Antibody mutations against a GAD-related domain-containing protein

The target is a GAD-related domain-containing protein from Gammaproteobacteria, possibly a single domain of it. Its site combines aromatic-rich helices with neighbouring strands and a polar loop.

Target sequence: MDEDFAFFLDNFGPAIERNLVPELSIARYKNKLPEQLLDYWSAYGWCGYAGGLLWTVNPHDYDHVLDQWLAATSIHKQDSYHVIARSAFGILYIWGENSGYCLTLNSYISR

Starting antibody Fv: VH: QVQLQESGPGLVKPSETLSLTCSISGVSIGDGQWSWIRQSPGKGLEWIGYIFIFFLTNYNPSLKSRLTISVDTSKNQFSLKITSVTAADTAVYYCASDGPLFIFGFAYWGQGTPVTVSS VL: EIVLTQSPATLSVSPGGRASLSCRASQSIKDALSWYQQKPGQAPRLVIYGADDRSTDISPRFSGSRSGTDFNLTISRMQSGDFAVYFCQQSFRRPRTFGQGTKLEIK

Here is the predicted structure of the unmutated complex.
Amino acid sequence: MDEDFAFFLDNFGPAIERNLVPELSIARYKNKLPEQLLDYWSAYGWCGYAGGLLWTVNPHDYDHVLDQWLAATSIHKQDSYHVIARSAFGILYIWGENSGYCLTLNSYISR
Amino acid sequence: QVQLQESGPGLVKPSETLSLTCSISGVSIGDGQWSWIRQSPGKGLEWIGYIFIFFLTNYNPSLKSRLTISVDTSKNQFSLKITSVTAADTAVYYCASDGPLFIFGFAYWGQGTPVTVSS
Amino acid sequence: EIVLTQSPATLSVSPGGRASLSCRASQSIKDALSWYQQKPGQAPRLVIYGADDRSTDISPRFSGSRSGTDFNLTISRMQSGDFAVYFCQQSFRRPRTFGQGTKLEIK
């Protein structure tokens, strides 16, 4: 068990409500998302952490929302972006492939 | 209003570990992305790395082998450890955040804490 | 890694004057460039992000622009509080990098 993953479980608790991640989804995001995140998908699926306060998600399910938000901003596709997590309060967490730059989006405000 | 405050020892001996903490107020640490940046006369401003949500870290490759950034959600804090320090690690250390409204810039900064590496 | 080269190293401007600071990227970074103001003993302050968008509470006297890999920060009608060191910073590709700074001083 790697040290980062052990620290994660100690701080956020066990995975809940796990959904299996198909191998095709792992392959789709290889070299686009952090390898560490893909390892957690393989081990625990798309699931809730911290008692359901934070959820890993299928990024494809959020492509439409993300595309609408990006079109409405001045940042226009400066990177390839993917939603990788959501909070229980409607915050979306977004990963940039090249920058490793993480963005947040409040989905209630953006619509 | 988001506020960030660095804390930790200002003096560290060579070969030992530099350890700093950033305390966050005005927002939950789970709702943001958190960076360490340092400033020295020799290298100017240097982005060290950041942590996003859990353990999704992104480190400056020049420091990666000596570097750990971690989160303590119960205290709403994140921390920096740099092992095996040398005089080149002497700098003012800042914690910083992009914030949701400033996608490509560090909108929030701590006041900075000077760290000297000296025998 | 992406190198940002700022020029000039020092720029002297009279109060009320106009300053133009340059930042050149070693490769395309699209619009992913920010400008920071830093006064002695203080943390940097975000002035411009996304090449030309002003940060919260920044005077319209500050404007940013881009031409290819060349970026400029322009400050009109210089006031005493504008004399500082200015840094550019890119967030297009890791590691995130800063320029070496331009010192803007009173003439």
């Amino acid at each position: 068990m790697d040290e980062d993953f052990a620290f994660f479980l100690d701080n956020f608790g066990p995975a809940i409500e796990r959904n299996l991640v198909p191998e095709l989804s792992i392959a789709r995001y290889k070299n686009k998302l952090p390898e560490q995140l893909l390892d957690y998908w393989s081990a625990y699926g798309w699931c809730g952490y911290a008692g359901g306060l934070l959820w890993t998600v299928n990024p494809h399910d959020y492509d439409h929302v993300l595309d609408q938000w990006l079109a409405a901003t001045s940042i226009h596709k400066q990177d390839s972006y993917h939603v990788i997590a959501r909070s229980a309060f409607g915050i979306l967490y977004i990963w940039g492939e090249n920058s490793g730059y993480c963005l947040t989006l409040n989905s209630y405000i953006s619509r | 209003q988001v506020q960030l405050q660095e804390s930790g020892p200002g003096l560290v001996k060579p070969s030992e570990t530099l350890s700093l903490t950033c305390s966050i107020s005005g927002v939950s640490i789970g709702d943001g992305q958190w960076s360490w940046i340092r400033q020295s006369p020799g290298k100017g401003l240097e982005w060290i790395g950041y942590i996003f949500i859990f353990f999704l870290t992104n480190y400056n490759p020049s420091l990666k082998s000596r570097l750990t950034i971690s989160v303590d959600t119960s205290k709403n804090q994140f921390s920096l450890k740099i092992t095996s320090v040398t005089a080149a690690d002497t700098a003012v250390y800042y914690c910083a955040s992009d914030g949701p409204l400033f996608i490509f810039g560090f909108a929030y900064w701590g006041q900075g804490t000077p760290v000297t590496v000296s025998s | 890694e992406i190198v940002l080269t700022q020029s000039p190293a020092t720029l002297s401007v009279s109060p009320g004057g106009r300053a133009s600071l340059s930042c050149r990227a070693s490769q395309s970074i699209k619009d992913a460039l920010s400008w920071y103001q830093q006064k002695p003993g203080q943390a940097p302050r975000l002035v411009i992000y996304g090449a030309d968008d002003r940060s919260t509470d920044i005077s319209p006297r500050f404007s940013g622009s881009r031409s290819g890999t060349d970026f400029n920060l322009t400050i009109s009608r210089m006031q005493s509080g504008d004399f500082a060191v200015y840094f550019c910073q890119q967030s297009f590709r890791r590691p995130r990098t800063f320029g070496q700074g331009t010192k803007l001083e009173i003439k």

All structures and changes in binding here come from computation, not measurement. Numbering runs sequentially along each chain, not by an antibody scheme. Each mutant is compared with the parent, the best design so far.

Mutant 1. With heavy-chain phenylalanine 55 to glycine, heavy-chain isoleucine 103 to leucine and light-chain arginine 94 to glycine, predicted engagement of the target wanes. In the parent, these positions respectively rest against target Phe5 and Phe8, graze Ile75 and meet Ser99. The mutant has no reliable pose, and no single mutation can be blamed.

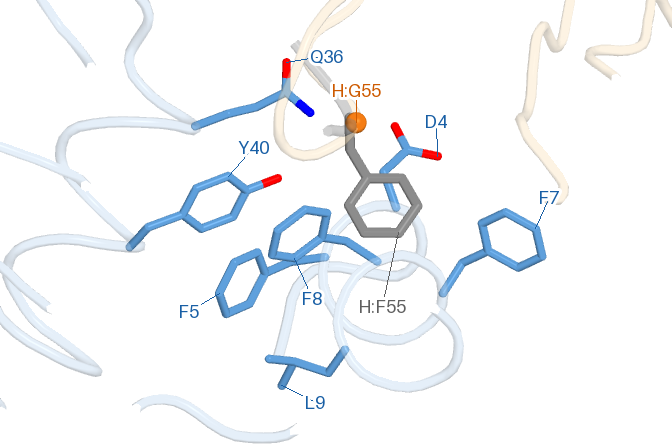
Heavy-chain phenylalanine 55 to glycine near target Phe5, Phe7 and Phe8, with the old side chain gray, the new orange and target residues blue. These views use one predicted model apiece and draw its polar contacts as dashes; the text goes by what most predictions agree on, which may be fewer bonds.

Mutant 2. Following heavy-chain glycine 99 to aspartate, predicted affinity increases. The glycine makes no lasting contact, and the aspartate only brushes target Tyr101. Elsewhere, heavy-chain Phe54 gains target Tyr40, Thr56 and Ala85, while heavy-chain contacts with target Phe5, Ile75 and Tyr93 lapse. The benefit may be indirect, through a resettling of the loops. This becomes the parent.

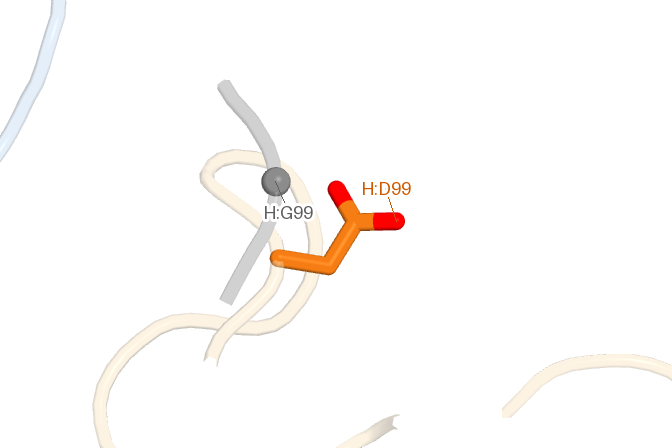
Heavy-chain glycine 99 to aspartate, with no target residue near enough to draw.

Mutant 3. The form carrying heavy-chain glutamine 33 to valine, heavy-chain phenylalanine 52 to valine and light-chain arginine 93 to glutamine is predicted to grip far less tightly. The original residues respectively skim target Tyr101 and Cys102, lie against Trp95 and contact Asn98. No dependable pose emerges. The short valines may lack reach, though neither is tested alone.

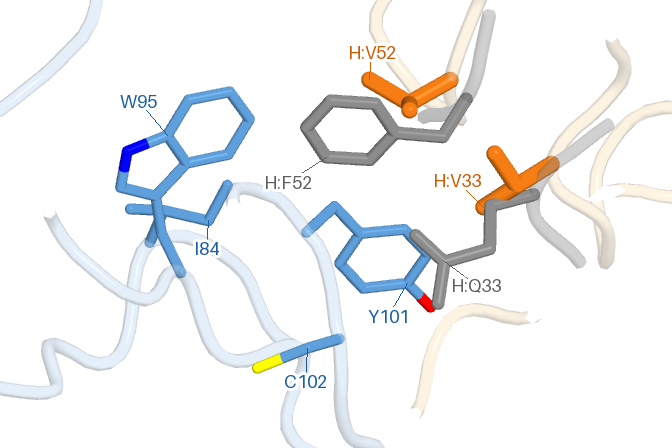
Heavy-chain glutamine 33 and phenylalanine 52, each to valine, near target Trp95, Tyr101 and Cys102.

Mutant 4. When you introduce heavy-chain phenylalanine 52 to methionine, heavy-chain phenylalanine 54 to leucine and light-chain phenylalanine 92 to serine, predicted affinity rises. Heavy-chain Met52 keeps target Trp95 and adds Cys102. Heavy-chain Leu54 gives up target Ala85 but retains the pocket of Phe8, Tyr40, Tyr49, Leu54 and Thr56, so a ring seems unnecessary there. Light-chain Ser92 replaces glancing contacts with a backbone-to-backbone hydrogen bond to target Ser99. The three share the credit and are carried forward.

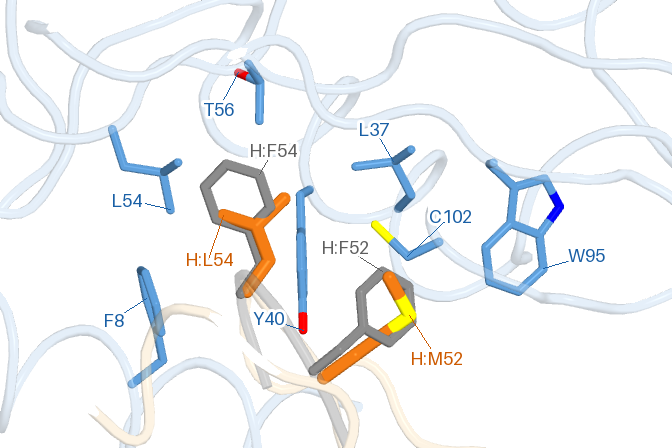
Heavy-chain phenylalanine 52 to methionine and phenylalanine 54 to leucine, among target Phe8, Tyr40, Trp95 and Cys102.

Mutant 5. With heavy-chain phenylalanine 104 to leucine, modelled engagement weakens. The phenylalanine lies against target Gln78, whereas the leucine contacts Tyr101 and hydrogen-bonds to it through its own backbone. A broad ring probably covers the glutamine in a way that leucine cannot.

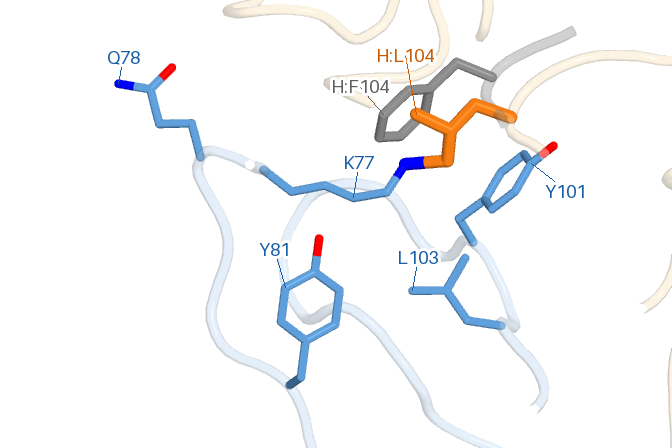
Heavy-chain phenylalanine 104 to leucine near target Gln78 and Tyr101.

Mutant 6. After heavy-chain glutamine 33 to isoleucine, light-chain aspartate 31 to tyrosine and light-chain serine 92 to tyrosine, predicted affinity drops sharply. In the parent, these residues hydrogen-bond respectively to the backbone of target Cys102, to Gln78 and to the backbone of Ser99. The mutant's placement is uncertain, but swapping polar residues for greasier or bulkier ones plausibly disrupts this network.

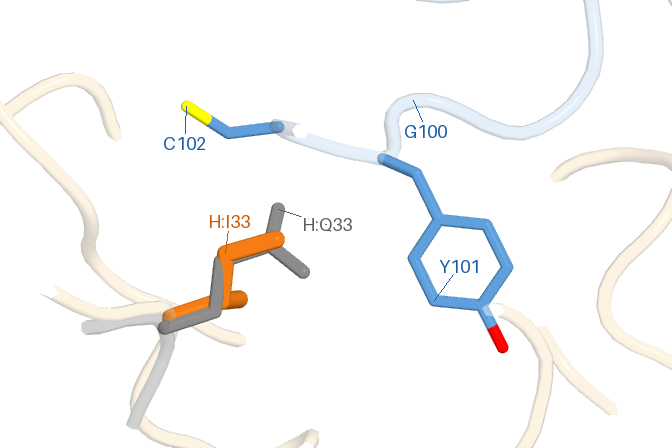
Heavy-chain glutamine 33 to isoleucine beside target Gly100, Tyr101 and Cys102.

Mutant 7. The form with heavy-chain glutamine 33 to proline and heavy-chain leucine 54 to glutamine is expected to hold the target much more loosely. No trustworthy pose is found. Proline cannot reproduce the side-chain hydrogen bond to target Cys102, and glutamine would bring a polar amide into the largely hydrophobic pocket around target Phe8 and Tyr49. Either could be responsible.

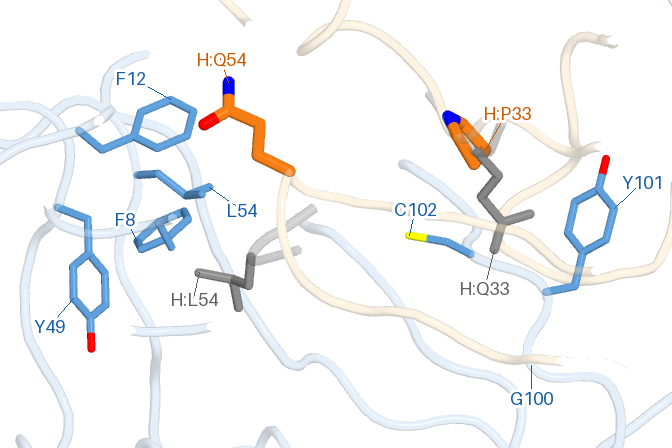
Heavy-chain glutamine 33 to proline and leucine 54 to glutamine, overlaid on the parent's pose near target Phe8, Tyr49 and Cys102.

Mutant 8. When you change heavy-chain isoleucine 53 to proline, computed affinity falls. Both residues touch target Tyr93, but heavy-chain Leu54 loses target Phe8, even as heavy-chain Ile103 gains target Leu103. Proline's constrained backbone may shift its neighbour within the pocket.

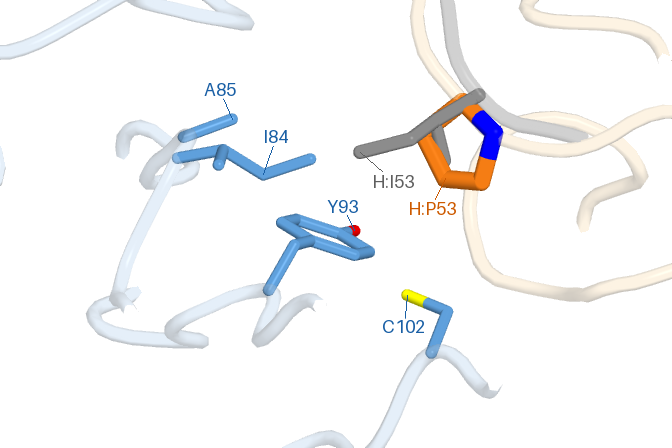
Heavy-chain isoleucine 53 to proline near target Ile84, Ala85 and Tyr93.

Mutant 9. With heavy-chain phenylalanine 55 to leucine and heavy-chain leucine 56 to aspartate, predicted engagement fades markedly. In the parent, the phenylalanine meets target Phe7, Phe8 and Phe12, and the leucine nestles against Gln36, Leu37 and Tyr40. The mutant cannot be placed with confidence. A charge on that mostly nonpolar patch is a plausible cost, though it is not isolated.

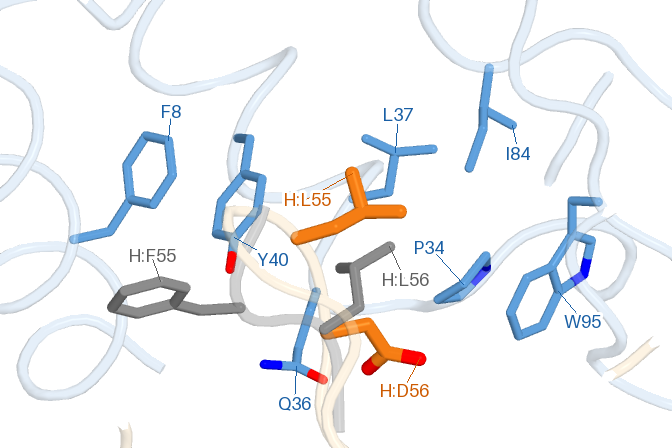
Heavy-chain phenylalanine 55 to leucine and leucine 56 to aspartate, overlaid on the parent's pose near target Phe8, Leu37 and Tyr40.

Mutant 10. Following heavy-chain phenylalanine 104 to glutamate and light-chain arginine 94 to lysine, predicted affinity decreases. The glutamate leaves target Gln78 and only grazes Tyr81 and Tyr101. The lysine keeps target Asn98, Ser99 and Gly100, but loses arginine's contact with Trp95 and its hydrogen bond to the Glu97 backbone. Losing the ring echoes mutant 5, so the lysine's share is unclear.

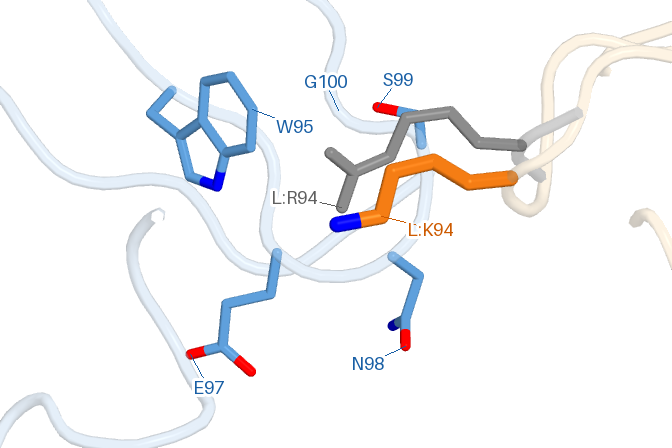
Light-chain arginine 94 to lysine beside target Trp95 and the stretch from Glu97 to Gly100.

Mutant 11. The form bearing heavy-chain glycine 30 to methionine and heavy-chain phenylalanine 55 to glycine is predicted to grip more tightly. Heavy-chain Met30 reaches target Phe12, where glycine had no stable contact. Heavy-chain Gly55 surrenders target Phe7, Phe8 and Phe12 but forms a backbone hydrogen bond to Gln36. Methionine may take over part of the ring's job while glycine frees the loop. The same glycine appears in mutant 1, so its value may depend on its companions. Both mutations enter the parent.

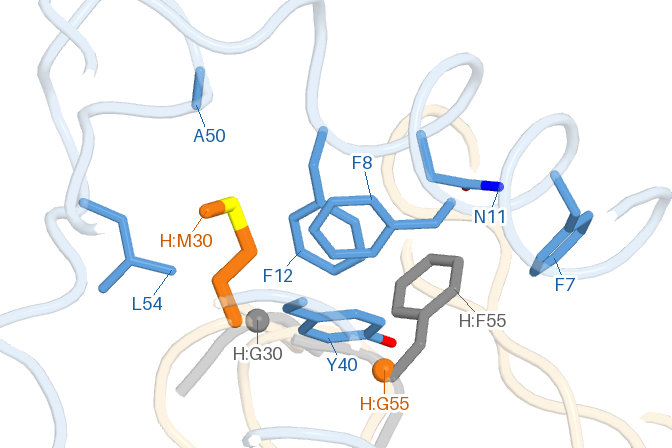
Heavy-chain glycine 30 to methionine and phenylalanine 55 to glycine near target Phe7, Phe8 and Phe12.

Mutant 12. When you combine heavy-chain leucine 56 to alanine, light-chain serine 91 to glycine and light-chain arginine 94 to tyrosine, expected affinity falls steeply. No credible pose results. The serine only brushes target Ser99, so the likelier costs are the leucine's cover of target Leu37 and Tyr40 and the arginine's hold on Trp95 and the adjoining loop.

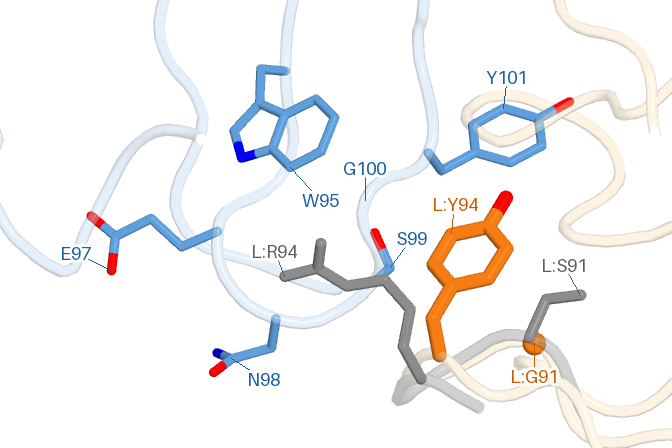
Light-chain serine 91 to glycine and arginine 94 to tyrosine, overlaid on the parent's pose near target Trp95, Glu97 and Ser99.

Mutant 13. With light-chain arginine 93 to leucine, predicted engagement stays about the same. Leucine still lies against target Asn98 without arginine's hydrogen bond, and heavy-chain Phe104 gains a backbone bond to target Tyr101. The lost bond appears dispensable. The parent is retained.

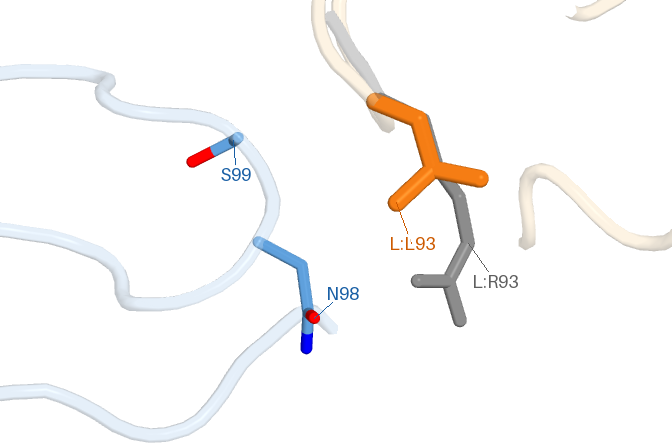
Light-chain arginine 93 to leucine beside target Asn98 and Ser99.

Mutant 14. After heavy-chain aspartate 98 to alanine and heavy-chain proline 100 to asparagine, computed affinity increases. Alanine preserves the contact with target Tyr101 without a charge. Where proline only skims target Tyr101 and Thr104, asparagine hydrogen-bonds to both the backbone and side chain of Thr104, a pairing that suits its amide. Heavy-chain Thr57 also gains a hydrogen bond to target Asp4. The two mutations, not tested separately, are kept.

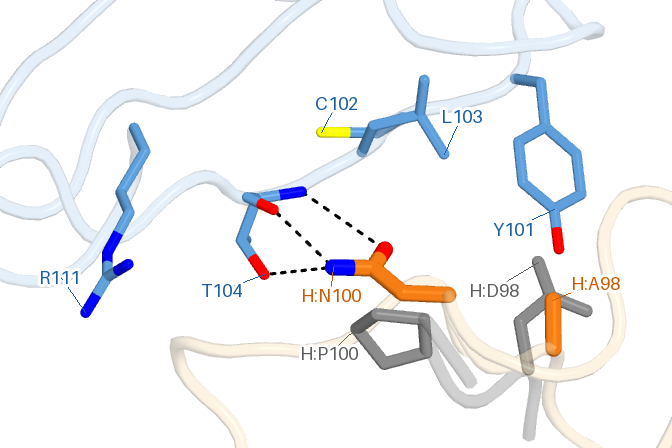
Heavy-chain aspartate 98 to alanine and proline 100 to asparagine near target Tyr101 and Thr104.

Mutant 15. The heavy-chain threonine 57 to leucine form is predicted to grip far less tightly. The backbone bond to target Gln36 survives, but the hydrogen bond to Asp4 becomes mere packing. Replacing a hydroxyl with hydrocarbon beside a carboxylate probably costs more than new contacts elsewhere repay.

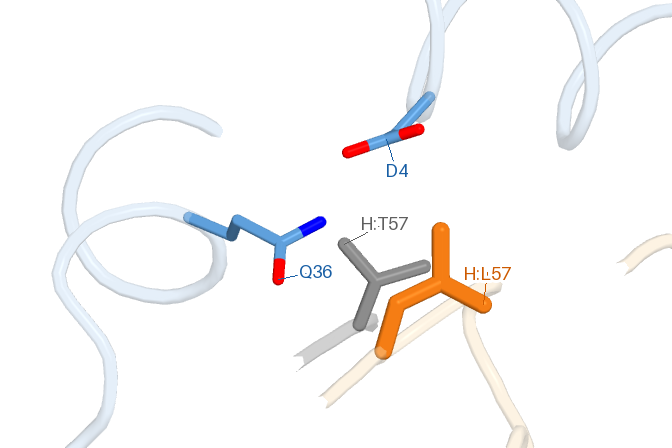
Heavy-chain threonine 57 to leucine beside target Asp4 and Gln36.

The best design is mutant 14, which accumulates the mutations of mutants 2, 4, 11 and 14. It has a confidently modelled interface and is predicted to bind far better than the start.

Final sequence: VH: QVQLQESGPGLVKPSETLSLTCSISGVSIMDGQWSWIRQSPGKGLEWIGYIMILGLTNYNPSLKSRLTISVDTSKNQFSLKITSVTAADTAVYYCASADNLFIFGFAYWGQGTPVTVSS VL: EIVLTQSPATLSVSPGGRASLSCRASQSIKDALSWYQQKPGQAPRLVIYGADDRSTDISPRFSGSRSGTDFNLTISRMQSGDFAVYFCQQSSRRPRTFGQGTKLEIK

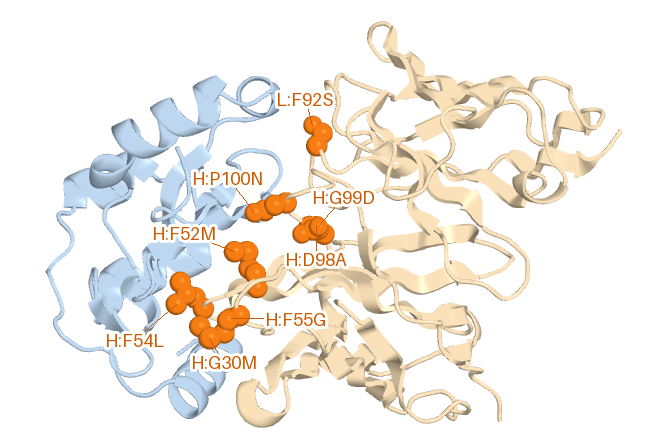
The final complex, with the target pale blue, the binder pale orange and side chains that differ from the start as orange spheres.

Against this target, the predictions favor nonpolar side chains on the hydrophobic surfaces: heavy-chain Leu54 in the pocket around target Phe8 and Tyr40, Leu56 against target Leu37, and flexible methionines at heavy-chain 30 and 52 against target Phe12 and Trp95. Glycine suits heavy-chain 55 when paired with that Met30. At the polar edges, they favor heavy-chain Thr57 for target Asp4 and heavy-chain Asn100 for target Thr104. Single mutations support threonine at heavy-chain 57, aspartate at 99, an aromatic ring at 104 and isoleucine over proline at 53, while light-chain 93 tolerates leucine.

The predictions also favor keeping heavy-chain Gln33 and light-chain Asp31, Ser92 and Arg94, and avoiding polar or truncated side chains at heavy-chain 54 and 56, although that evidence comes only from combined mutations.